# Single substitutions in a minibinder against an Actinomycetes TrkA domain protein

The target was a TrkA domain protein from Actinomycetes.

Target sequence: MGHGIKVTELFGIGTKYEIACSRQQRLAVVHLKDGRRELYAFEAGGNADEPSAVIHLDEEEARRVAAVLLGTYFQD

Starting minibinder sequence: SDEAFIAQFRKYYNPANIKIDRKIYEIFQSGRKDEALALLKEVVRIAAKEQGAAEQAANLTLSDLYIHMLQVERYFELQ

Modelled complex:
Amino acid sequence: MGHGIKVTELFGIGTKYEIACSRQQRLAVVHLKDGRRELYAFEAGGNADEPSAVIHLDEEEARRVAAVLLGTYFQD
Amino acid sequence: SDEAFIAQFRKYYNPANIKIDRKIYEIFQSGRKDEALALLKEVVRIAAKEQGAAEQAANLTLSDLYIHMLQVERYFELQ
Repeated sequence: MGHGIKVTELFGIGTKYEIACSRQQRLAVVHLKDGRRELYAFEAGGNADEPSAVIHLDEEEARRVAAVLLGTYFQD
Repeated sequence: SDEAFIAQFRKYYNPANIKIDRKIYEIFQSGRKDEALALLKEVVRIAAKEQGAAEQAANLTLSDLYIHMLQVERYFELQ
């Protein structure tokens, strides 16, 4: 089920995974070359090219977000 | 780590590109985003061609410009 994910290589930065969401929103996850993740939210209307939020995550934080989104959070 | 980010940034952007990135950032902050994107595409095209990845420049969007400028901003804040 990867058909709805747009993958773009951003030279010098890393790999961007972009998902079109409902209400003309977009979520992009950038896997930085230094191992960090960045989550970008893009809202409909206004300046849709400017992210409305940017969240910086290390690998462990990214795993926790993924688990919560899937509804399978495991507390250690 | 910040050190890993700085090292990675310098690896993919030689000193001349870093100066150009500063100029692109200034143009971007002035509101001339289409001009900043065009310059970013040219810089990436040249740098990526040397690594066999020139097609990455053609696909850059305005949203990618914001992503790039945040990395440039972070880099210069850490200097």

All structures and binding effects described here were computed rather than measured.

## 1. A to L at position 48

When A to L at binder position 48 was introduced, the predicted complex was much weaker. A48, in helix 3, had rested against target F11, whereas the candidate could not be placed reliably on the target. Leucine was probably too bulky to fit beside that ring.

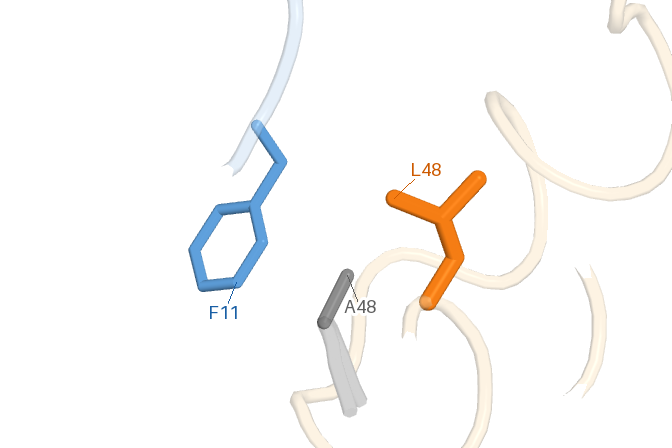
A to L at position 48 beside target F11, with the old side chain gray, the new one orange and the target blue. The close-ups each come from a single predicted structure, whose polar contacts are dashed; the description keeps to bonds found in a majority of the models.

## 2. L to K at position 62

The variant with L to K at position 62 had higher predicted affinity and became the parent sequence. Both side chains lay against target D49 from helix 5, but lysine's positive charge plausibly suited this acidic loop better. Binder K33 gained a salt bridge to target E50, while binder A53 and S63 reached target F11 and D49, respectively. Losses included the salt bridge from binder R74 to target D34 and a hydrogen bond from binder Q56 to the F11 backbone.

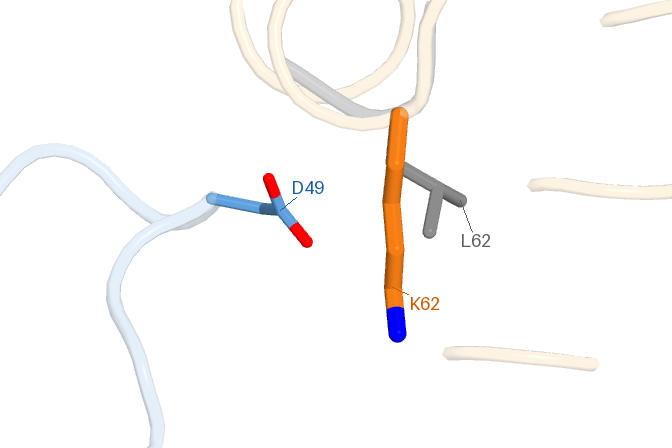
L to K at position 62, with target D49.

## 3. H to Y at position 68

The candidate with H to Y at position 68 was predicted to bind about as well as the parent sequence and was not retained. Tyrosine kept histidine's contact with target I13, reached L10 and F11, and hydrogen-bonded to the F11 backbone. However, binder V44 lost F11 and binder I67 lost L10, perhaps cancelling the gain.

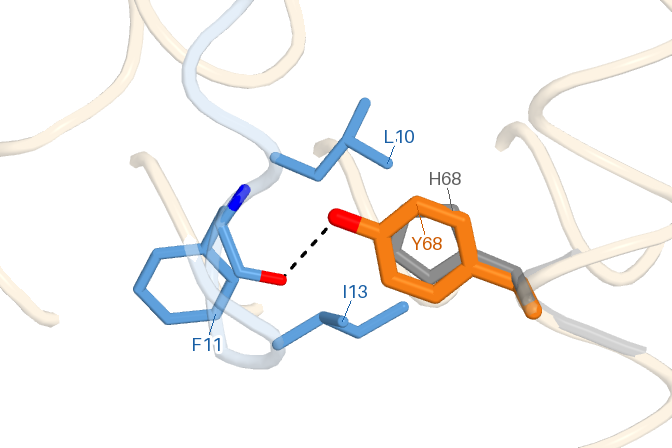
H to Y at position 68, with target L10, F11 and I13.

## 4. Y to R at position 66

With Y to R at position 66, the binder ranked below the parent sequence in predicted binding. Tyrosine had covered target D49, E50 and P51. Arginine met only E50, forming a salt bridge while binder K33 lost its own. Broad aromatic packing was apparently sacrificed for a charge pair that merely replaced another.

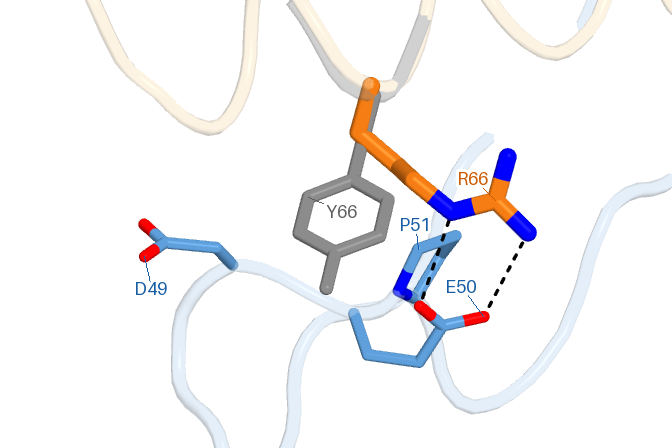
Y to R at position 66, with target D49, E50 and P51.

## 5. Q to M at position 71

When Q to M at position 71 was introduced, the modelled complex was far weaker. Methionine preserved the packing against target I13 but lost glutamine's hydrogen bonds to target E38 and Y40, suggesting that this site needed a polar partner.

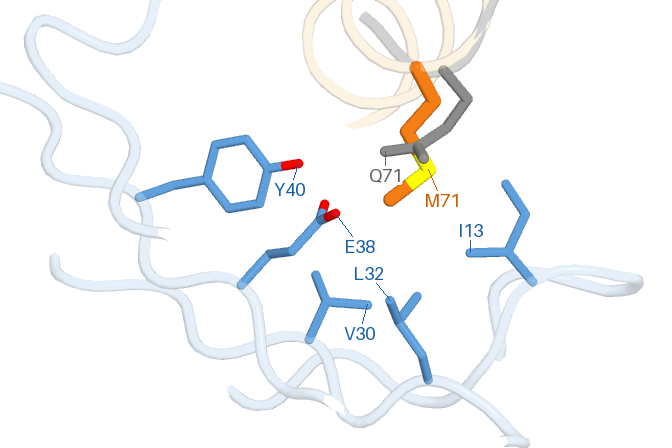
Q to M at position 71, with target I13, V30, L32, E38 and Y40.

## 6. L to P at position 70

Computed affinity with L to P at position 70 was lower than that of the parent sequence. Leucine had leaned on target Y40; proline made no lasting contact, and neighbouring binder Q71 lost its hydrogen bond to Y40. Lacking a backbone amide hydrogen, proline may also have distorted helix 5.

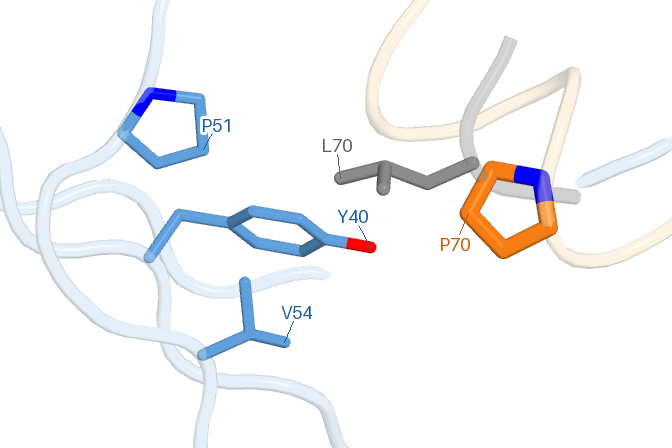
L to P at position 70, with target Y40, P51 and V54.

## 7. K to I at position 62

The variant with K to I at position 62 was predicted to bind worse. Isoleucine still touched target D49, but binder K33 and A53 lost their contacts with target E50 and F11. As with the original leucine, a hydrophobic side chain seemed less suited to the acidic loop than lysine.

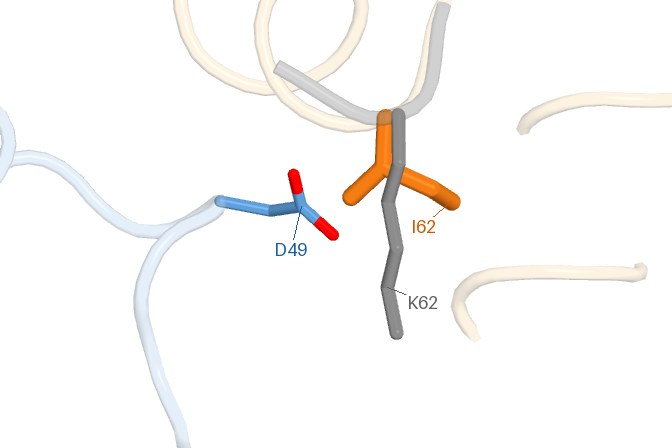
K to I at position 62, with target D49.

## 8. K to N at position 62

With K to N at position 62, the binder fell far below the parent sequence in predicted binding. Contact with target D49 persisted, while binder A53 left target F11 and binder Q8 lost a hydrogen bond to the target G12 backbone. Polarity alone apparently could not replace lysine's charge and length, and asparagine also tends to destabilise helices.

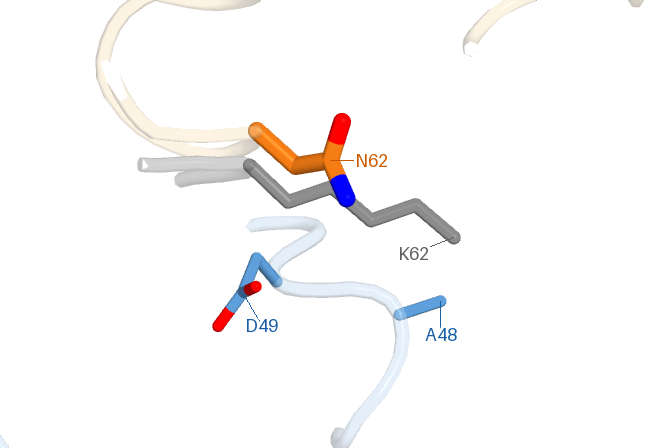
K to N at position 62, with target A48 and D49.

## 9. Q to Y at position 71

When Q to Y at position 71 was introduced, the predicted complex was much weaker. Like methionine, tyrosine retained contact with target I13 without hydrogen-bonding to E38 or Y40. Its large, rigid ring probably held the hydroxyl away from where glutamine's amide had been.

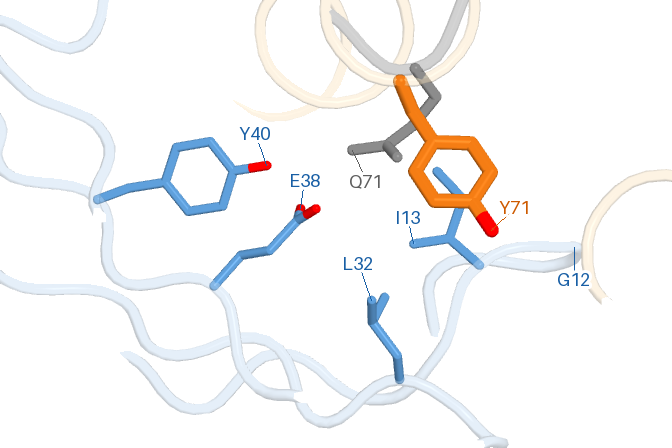
Q to Y at position 71, with target G12, I13, L32, E38 and Y40.

## 10. Q to V at position 51

Modelled affinity with Q to V at position 51 was lower than that of the parent sequence. Both residues contacted target F11, but binder A53 lost that contact and binder K33 lost its salt bridge to target E50. The short, β-branched valine may have fitted poorly in helix 3 and shifted the packing around F11.

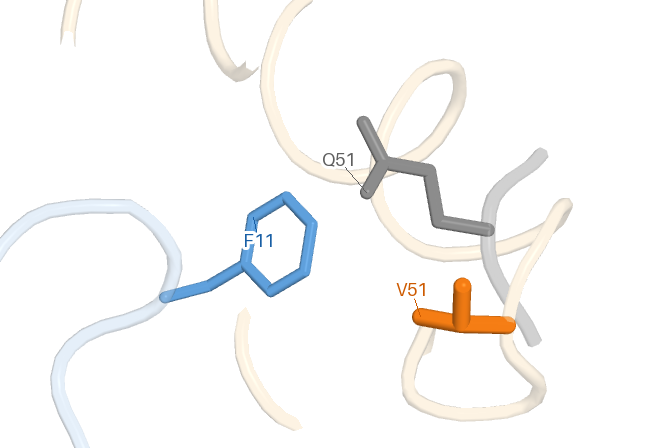
Q to V at position 51, with target F11 and the old binder overlaid on the new pose.

## 11. R to A at position 74

The candidate with R to A at position 74 was predicted to bind far worse, and no reliable bound arrangement emerged. R74 had only grazed target E38 in the parent sequence, so its contacts did not explain the size of the loss.

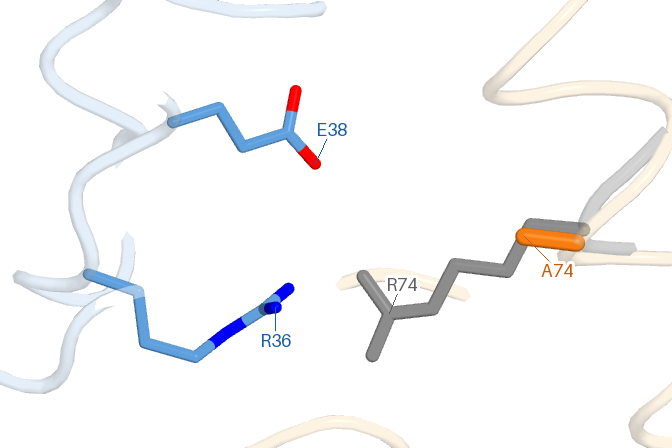
R to A at position 74, with target R36 and E38.

## 12. Q to H at position 71

With Q to H at position 71, the binder ranked above the parent sequence in predicted binding. Histidine kept the contact with target I13 and the hydrogen bond to E38, added packing against E38, and gave up the bond to Y40. Taken with the methionine and tyrosine results, this suggested that hydrogen bonding to E38 mattered most. The candidate, carrying K62 and H71, became the parent sequence.

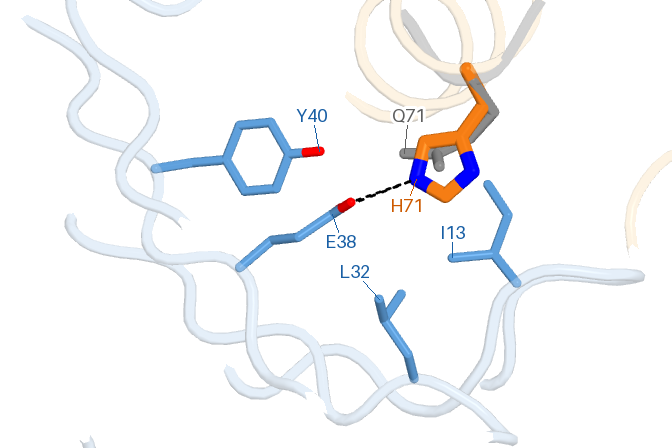
Q to H at position 71, with target I13, L32, E38 and Y40.

## 13. L to H at position 70

When L to H at position 70 was introduced, the computed complex was far weaker. Histidine kept the contact with target Y40, reached target V54 and H56, and hydrogen-bonded to H56, but binder K33 and A53 disengaged from target E50 and F11. The added contacts may not have repaid the cost of burying a polar ring in place of leucine.

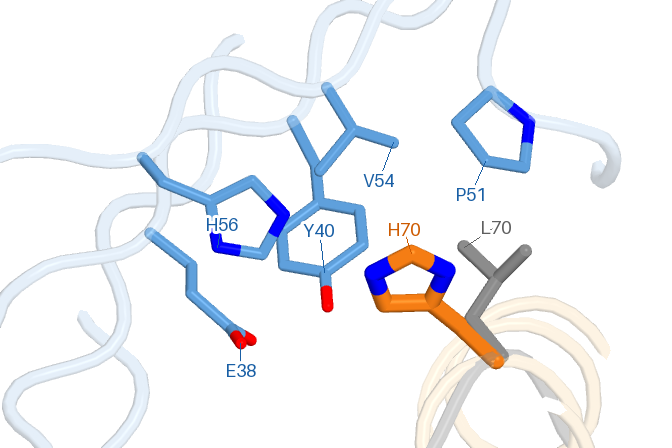
L to H at position 70, with target E38, Y40, P51, V54 and H56.

## 14. R to M at position 74

Predicted affinity with R to M at position 74 was much lower than that of the parent sequence. The substitution removed a positive charge near target R36, which might have helped, yet methionine only brushed target H56, and binder Y12 and A53 both lost target F11. Together with the alanine result, this pointed to a role for arginine that its direct contacts did not reveal.

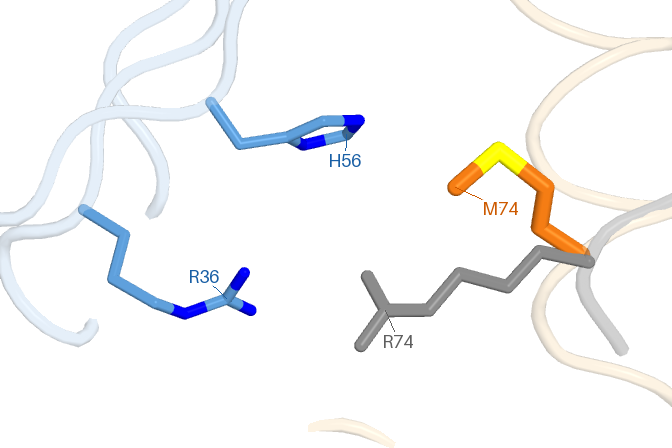
R to M at position 74, with target R36 and H56.

## 15. Q to E at position 56

The variant with Q to E at position 56 was expected to bind about as well as the parent sequence and was not carried forward. Glutamate, in helix 4, kept the packing against target E9 and F11, although a main-chain hydrogen bond with F11 disappeared. Side-chain shape appeared to matter more here than charge.

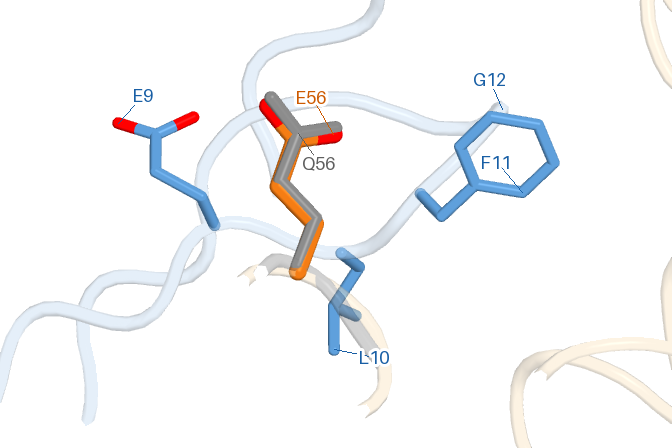
Q to E at position 56, with target E9, L10, F11 and G12.

## 16. K to A at position 19

With K to A at position 19, the binder ranked far below the parent sequence in modelled binding. Neither residue at this loop position engaged the target consistently, yet binder K33, A53 and L70 lost target E50, F11 and Y40, respectively. The cause was presumably indirect, perhaps a change in the binder's fold or net charge.

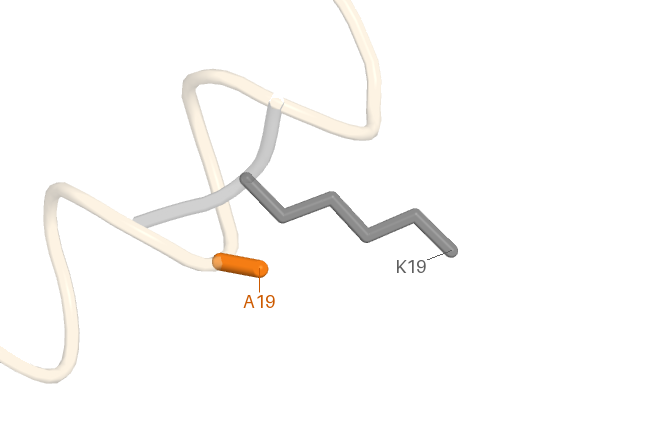
K to A at position 19, with no target residue near enough to be drawn.

## 17. Q to E at position 51

When Q to E at position 51 was introduced, the predicted complex was weaker. Glutamate still lay against target F11, but binder K33, A53 and L70 again lost their target contacts. A negative charge was probably less welcome beside the hydrophobic ring than a neutral amide.

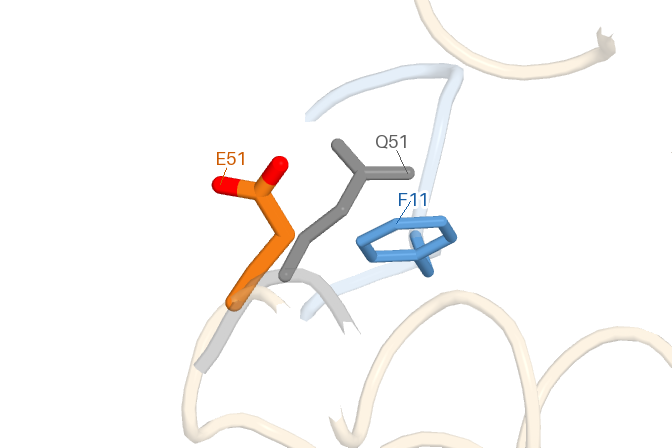
Q to E at position 51, with target F11 and the old binder overlaid on the new pose.

## Final design and target preferences

The best design combined L to K at position 62 with Q to H at position 71. It was predicted to bind far better than the starting minibinder, and its interface was modelled with confidence.

Final sequence: SDEAFIAQFRKYYNPANIKIDRKIYEIFQSGRKDEALALLKEVVRIAAKEQGAAEQAANLTKSDLYIHMLHVERYFELQ

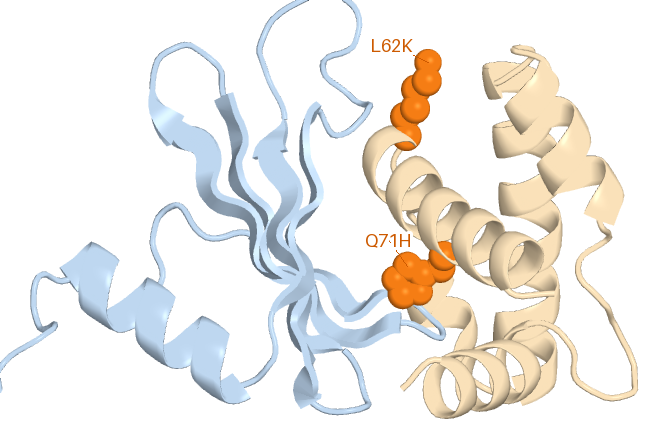
The final complex, with the target pale blue, the binder pale orange and the side chains that differ from the start as orange spheres.

The predictions favoured a binder that surrounded target F11 with Y12, V44, A47, A48, Q51, A53 and Q56. Within this group, they preferred a small residue at 48 and neutral glutamine at 51, while 56 tolerated glutamate.

Along helix 5, they favoured a long, positive side chain at 62 and an aromatic ring at 66 against the target's acidic D49–P51 loop, hydrophobic leucine at 70 against target Y40, and a compact hydrogen-bond donor at 71 for target E38. Position 68 accepted histidine or tyrosine. Binder D64 paired with target K16, and binder I67 contacted target L10 and Y40, but neither was varied.

The predictions disfavoured bulk at 48, valine or glutamate at 51, uncharged residues at 62, arginine at 66, proline or histidine at 70, and side chains at 71 that abandoned target E38. They also favoured keeping binder K19 and R74, despite how little either touched the target.